Side-chain substitutions in a nanobody against an Enterococcus DUF1450 protein

The starting design is a 118-residue nanobody that sits against helix, strand and loop residues of a DUF1450 domain-containing protein from Enterococcus, using all three CDR loops and part of its framework.

Target sequence: MKPLIEFCEQNLSRQGNILLEDEELKEKADFLITSCLSMCELCGQKLFVMVEGEVIIADTTAELLEKVKSAIREWDEF

Starting nanobody: ELQLVESGGGLVQAGGSLTVSCAASGRGFSNYNMGWSRQAPGKERELVAVITLNGRPYYADTVKGRFTISRDNAKNTLYLQMNSLKPEDTAMYYCAALRLYYPARRYWGQGTQVTVSG

Predicted complex (target, then binder):
Amino acid sequence: MKPLIEFCEQNLSRQGNILLEDEELKEKADFLITSCLSMCELCGQKLFVMVEGEVIIADTTAELLEKVKSAIREWDEF
Amino acid sequence: ELQLVESGGGLVQAGGSLTVSCAASGRGFSNYNMGWSRQAPGKERELVAVITLNGRPYYADTVKGRFTISRDNAKNTLYLQMNSLKPEDTAMYYCAALRLYYPARRYWGQGTQVTVSG
């Protein structure tokens, strides 16, 4: 069971491609890029993704990557 | 913090049905992904089903079409309806809760035994 990581298209432009290019995430998760209209306030202030509906938030892309990898590893041990 | 207690296990004949339940106490049940795992004697624990905090279910191939996972957030309860039971479904069934957002939180119940004869 690979979890779904959802990216907001506009927030992703601020992140860059680091998460999409990470080999562990590519192996262990599915990616979906969507419009993120319902999170406009968050999109302007923080970097974020959603993992199976759970919002993961960070101030930098490096922090975001580490939090998402930690979440994927926890899912893998479910 | 969640505490999880399974119930509803027992002895059932092959082809029969059984529902196991997991009662959660504590805060924030609705914020957890919930799941059932099982472990038979001498075998590794295996994931049976997951229902996400948004209500999306996942099933192992071995139970797909026979088992149904559900949750009732108002009652803080997770369910597993097991139909068309087979002897190979015999195991201790464990309820699990997982919150992924940092730091991750993971809780397990003590298990309820399901034994399928015949």

Numbering runs sequentially along each chain, without an antibody scheme. All structures and binding outcomes here are computed, and none is measured.

CDR3 lies across the target's strand residues Glu54 to Ile56 and its helix from Lys67 to Glu77. CDR2 meets target Met1, Glu52 and Glu54, while side chains from all three loops and the framework surround target Phe78.

What happens to binding with V50F+L53Q+Y101F? Binder Val50 rests on target Met1 and Phe78, Leu53 on Glu54, and Tyr101 on Val55 and Ile56. Predicted binding gets much weaker, and the starting design remains the running best. The variant cannot be placed reliably on the target. Phenylalanine may be too bulky at position 50, but any of the substitutions could be responsible.

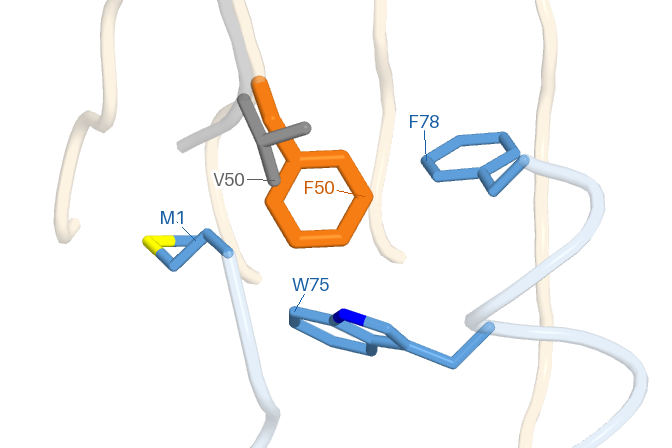
V50F is shown with the old side chain in gray, the new one in orange, and target Met1, Trp75 and Phe78 in blue. Dashes in these pictures mark polar contacts in a single prediction; a bond that most other predictions lack is treated as absent in the text.

Does Y101K, replacing the CDR3 ring that lies on target Val55 and Ile56, improve the interface? Yes, predicted binding improves, and this becomes the running best. Lys101 gives up that packing and makes a backbone hydrogen bond to target Glu54. Such a bond does not require lysine, so the benefit may come from bringing positive charge to an acidic surface.

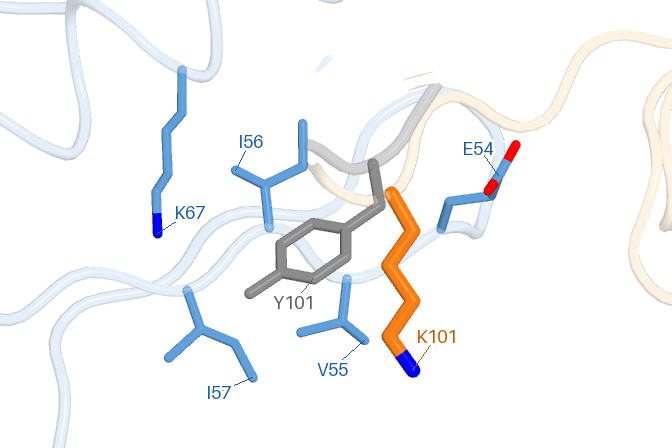
Y101K is shown with target Glu54, Val55, Ile56 and Lys67.

Binder Arg106 forms a salt bridge with target Glu74, hydrogen bonds to the backbone of Glu74 and Glu77, and leans on Glu77. Is the R106N variant a weaker or stronger partner? Much weaker, the prediction says, with no dependable bound arrangement. Asparagine is neutral and probably too short to replace these links.

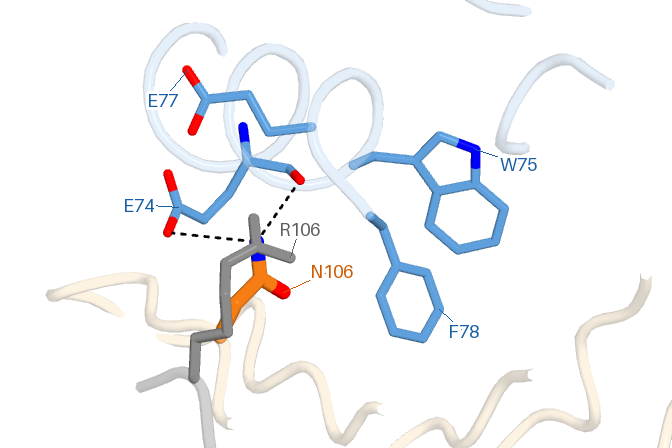
R106N appears beside target Glu74, Glu77 and Phe78.

Can I order R56N+L98V+L100I without worrying about losing binding? Binder Arg56 pairs with target Glu52, Leu98 touches Glu74, Trp75 and Phe78, and Leu100 contacts Val51, Glu54, Ala71 and Trp75. No, binding is expected to drop sharply. The salt bridge disappears, Val98 misses Trp75, and Ile100 keeps its packing but loses a backbone hydrogen bond to Glu54. Binder Tyr58 also loses packing, although Trp108 reaches target Phe78. The losses may add up, but their shares are unknown.

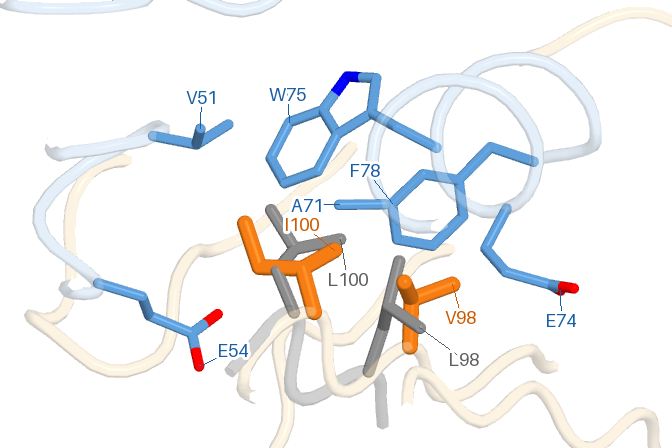
L98V and L100I are shown among target Val51, Glu54, Ala71, Glu74, Trp75 and Phe78.

Binder Leu53 lies against target Glu54. Is it correct to say that L53N outperforms the running best? No, it underperforms in the prediction. Asn53 only grazes target Glu52 and Glu54, and binder Tyr58 slips off target Trp75. Leucine probably covers the carbon portion of the glutamate better than a polar amide does.

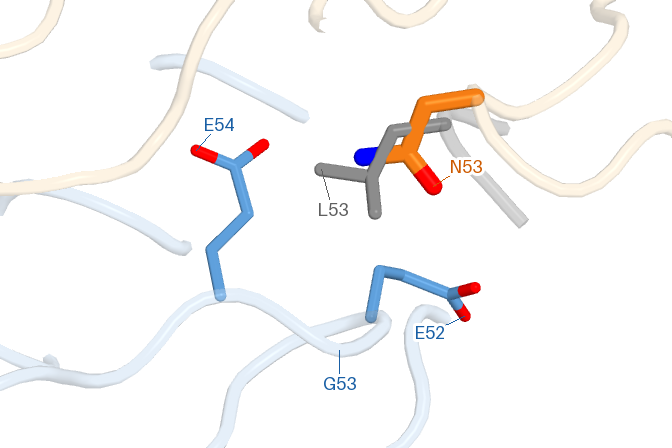
L53N is drawn with target Glu52, Gly53 and Glu54.

What consequence does R56Y have, given this CDR2 arginine's salt bridge with target Glu52? Modelled binding becomes weaker. Tyr56 finds no lasting contact with the target, which suggests that the charge pair is useful and a neutral ring cannot replace it.

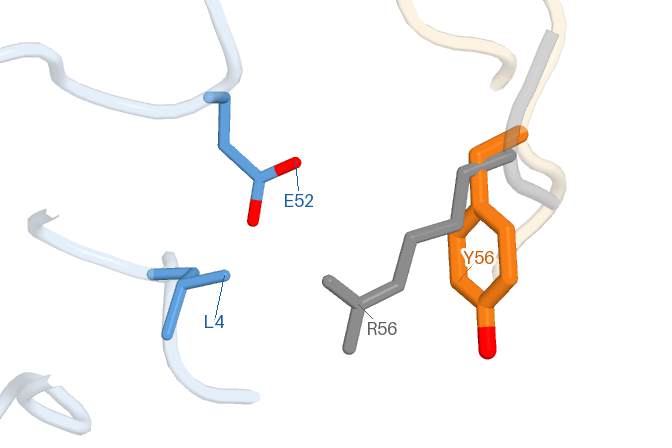
R56Y is shown with target Leu4 and Glu52.

In the running best, Asn33 of CDR1 hydrogen bonds to target Glu54 and touches Trp75 and Phe78. What happens if we go with N33H? Predicted binding improves, and N33H is carried forward alongside Y101K. His33 keeps those interactions and adds packing against target Glu52 and Glu54. Its ring seems to fill more space while still supplying a polar partner.

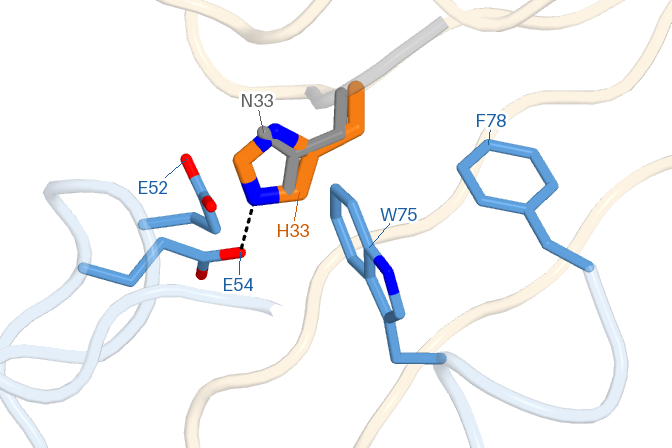
N33H appears among target Glu52, Glu54, Trp75 and Phe78.

Does R106Y improve complementarity where the binder's arginine holds target Glu74 and Glu77? No, computed binding worsens. Tyr106 keeps a hydrogen bond to the Glu74 backbone and touches target Phe78, but the salt bridge and the Glu77 contacts go, and binder Tyr102 leaves target Lys67. Together with R106N, this suggests that the position needs both reach and positive charge.

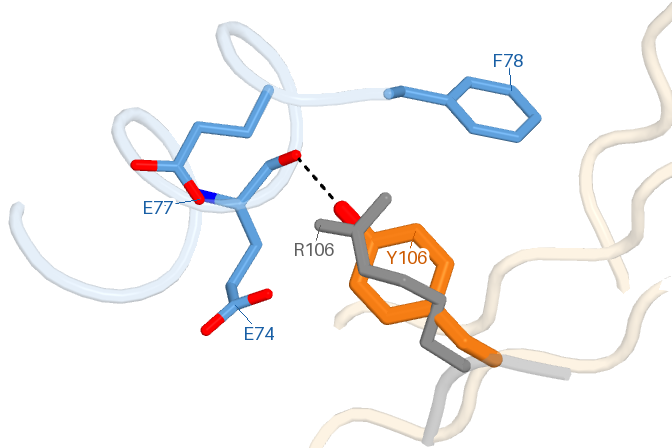
R106Y is drawn with target Glu74, Glu77 and Phe78.

Is the P57L+A104P+R106K variant a weaker or stronger partner? Binder Pro57 has no stable target contact, Ala104 touches target Glu74, and Arg106 holds Glu74 and Glu77. Stronger, by prediction, and all three substitutions join the running best.

Leu57 likewise makes no lasting contact, Pro104 covers target Ser70 as well as Glu74, and Lys106 preserves the salt bridge and backbone hydrogen bonds. In the binder's framework, Ser37 now hydrogen bonds to the backbone of target Phe78 and Trp108 rests against that residue. Binder Val50 and Leu100 lose packing on target Met1 and Glu54, respectively. The nanobody may sit better around Phe78, though no single substitution can take the credit.

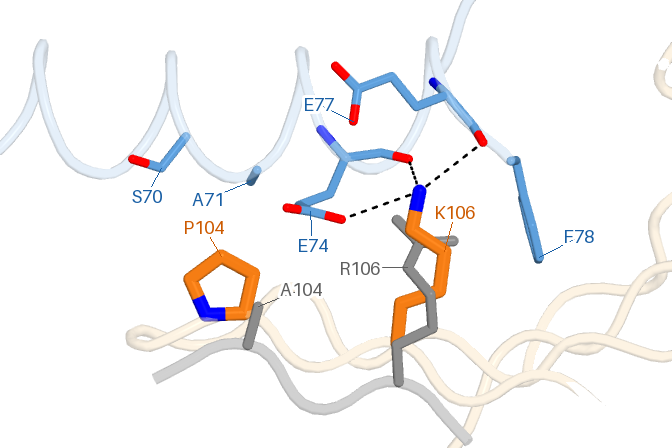
A104P and R106K are shown with target Ser70, Glu74, Glu77 and Phe78.

Can I order H33L+L98M+K106R and expect to keep binding? Binder His33 spans target Glu52, Glu54, Trp75 and Phe78, Leu98 lies on Glu74, Trp75 and Phe78, and Lys106 bonds to Glu74 and Glu77. No, predicted binding falls steeply. Met98 and Arg106 retain their predecessors' partners, whereas Leu33 loses Glu52, Phe78 and the hydrogen bond to Glu54. That makes position 33 a plausible cause, but this round does not isolate it.

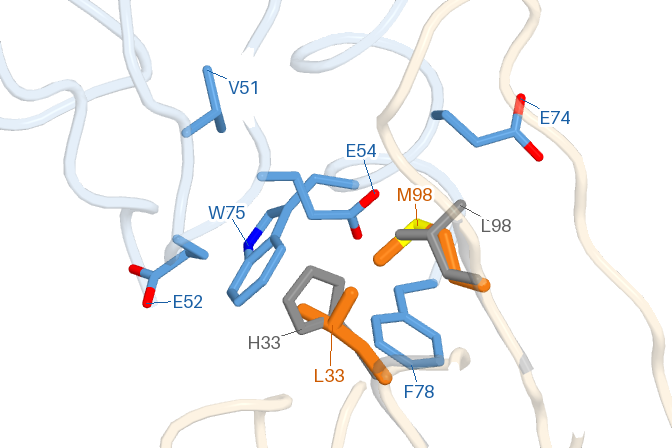
H33L and L98M appear with target Glu52, Glu54, Glu74, Trp75 and Phe78.

Is it fair to say that L98R+L100I+K101F beats the running best? Binder Leu98 and Leu100 share target Trp75 in their packing, and the backbones of Leu100 and Lys101 bond to target Glu54. No, it is predicted to do far worse. Yet Arg98 bonds to target Glu74 and Glu77, Ile100 packs more widely, and Phe101 reaches target Ile56 and Lys67. Meanwhile position 98 leaves Trp75, and binder Ser37 and Ala96 lose target Phe78. Disturbing the fit around these aromatic residues may outweigh the gains.

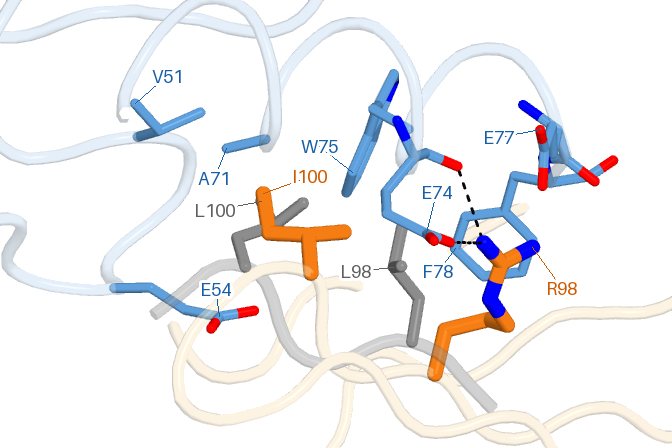
L98R and L100I are drawn with target Val51, Glu54, Glu74, Trp75, Glu77 and Phe78.

Binder Pro104 sits against Ser70 and Glu74 on the target helix. What consequence does P104N have? Essentially none for predicted binding, so proline stays. Asn104 hydrogen bonds to Ser70 and still touches Glu74, apparently an even trade of packing for a polar contact.

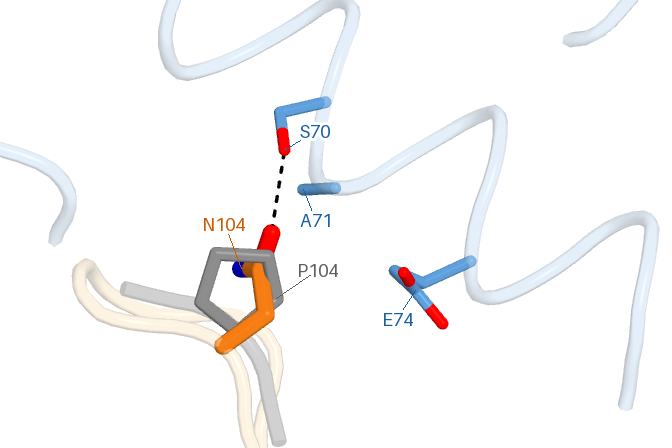
P104N is shown beside target Ser70, Ala71 and Glu74.

What happens with L100D, which replaces the CDR3 leucine nestled among target Val51, Ala71 and Trp75? Computed binding gets weaker. Asp100 keeps those neighbours and the backbone bond to target Glu54, and even hydrogen bonds to Trp75. However, it puts a negative charge close to Glu54 in a largely nonpolar spot, which is probably costly. Binder His33 also loses some packing.

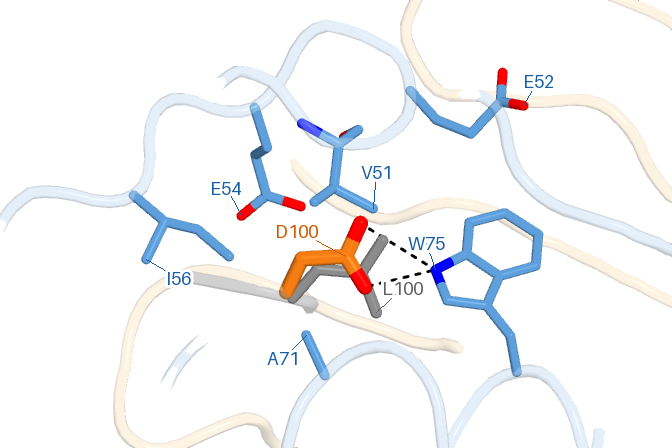
L100D appears among target Val51, Glu54, Ala71 and Trp75.

Binder Ala96 touches target Phe78. Does A96W improve the fit there? No, predicted binding worsens greatly. Trp96 still contacts Phe78, but binder His33, Leu47 and Val50 lose their respective contacts with target Phe78, Met1 and Trp75. The large ring probably wedges apart an already snug region.

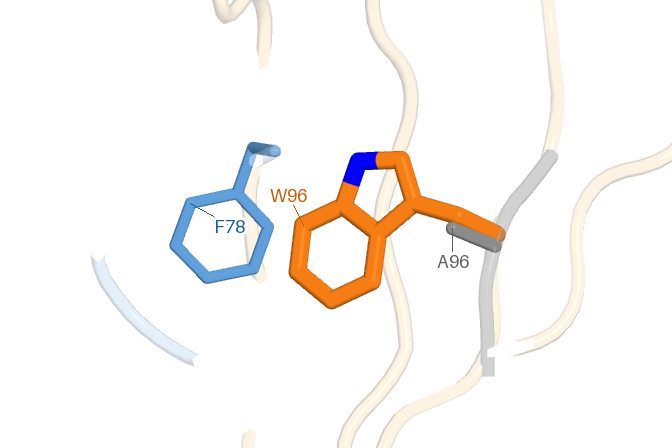
A96W is drawn with target Phe78.

Binder Tyr58 lies against target Met1, Glu52 and Trp75 and hydrogen bonds to Glu52. Is the Y58F variant a weaker or stronger partner? Apparently neither, as modelled, and tyrosine is kept. Phe58 loses Glu52 but stays on Met1 and Trp75, suggesting that the ring matters more than its hydroxyl.

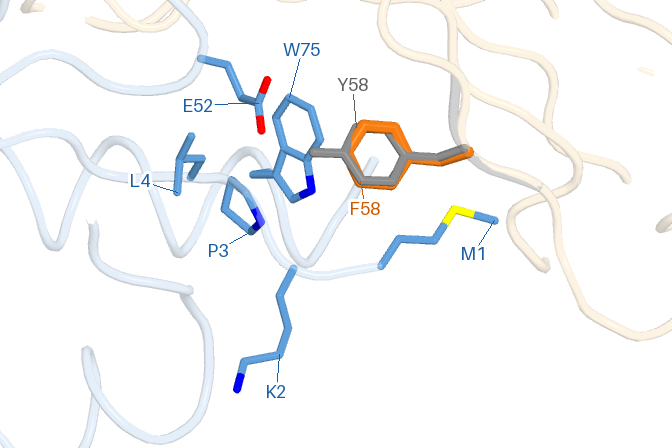
Y58F is shown with target Met1, Glu52 and Trp75.

Can I order Y59F, at a CDR2 residue that only brushes target Met1, without losing binding? Yes, predicted binding holds about steady, and the running best is unchanged. Phe59 makes the same glancing contact, so the hydroxyl probably contributes little.

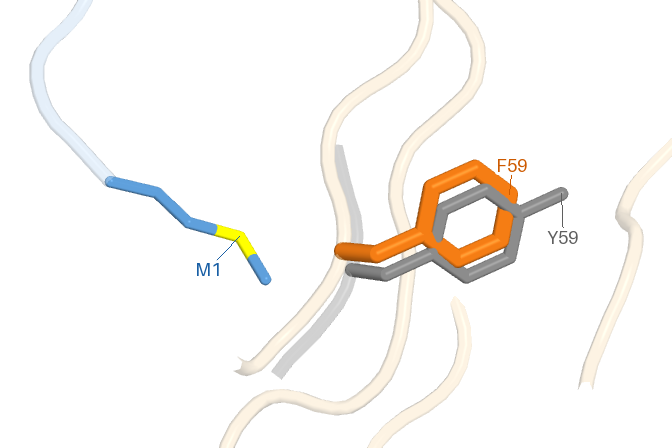
Y59F appears with target Met1.

The best design overall is N33H+P57L+Y101K+A104P+R106K. It is predicted to bind far better than the start, and its interface is modelled with confidence.

Final nanobody: ELQLVESGGGLVQAGGSLTVSCAASGRGFSNYHMGWSRQAPGKERELVAVITLNGRLYYADTVKGRFTISRDNAKNTLYLQMNSLKPEDTAMYYCAALRLKYPPRKYWGQGTQVTVSG

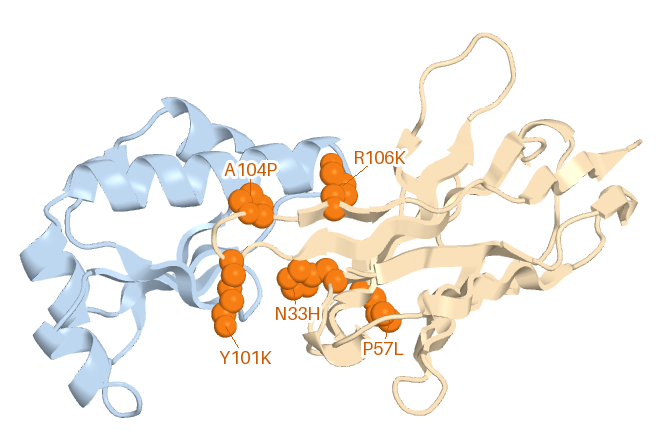
The final complex shows the target in pale blue and the binder in pale orange, with side chains that differ from the start as orange spheres.

The predictions favor a binder that fits closely around target Trp75 and Phe78 while pairing with the nearby glutamates. On the binder, that means a small residue at 96, nonpolar leucines at 53, 98 and 100, an aromatic ring at 58, and a histidine at 33 that both packs and hydrogen bonds. Binder Ser37, Leu47, Val50 and Trp108 complete the surroundings of Phe78. The evidence for Val50 and Leu98 comes only from contacts and combined substitutions.

Long, positive side chains are favored at binder positions 56 and 106, facing target Glu52 and Glu74, and lysine is preferred to tyrosine at 101. Position 104 accepts proline or asparagine, and 58 and 59 can do without their hydroxyls. The predictions argue against bulk at 96, negative charge at 100, a small polar residue at 53, and neutral replacements at either salt bridge.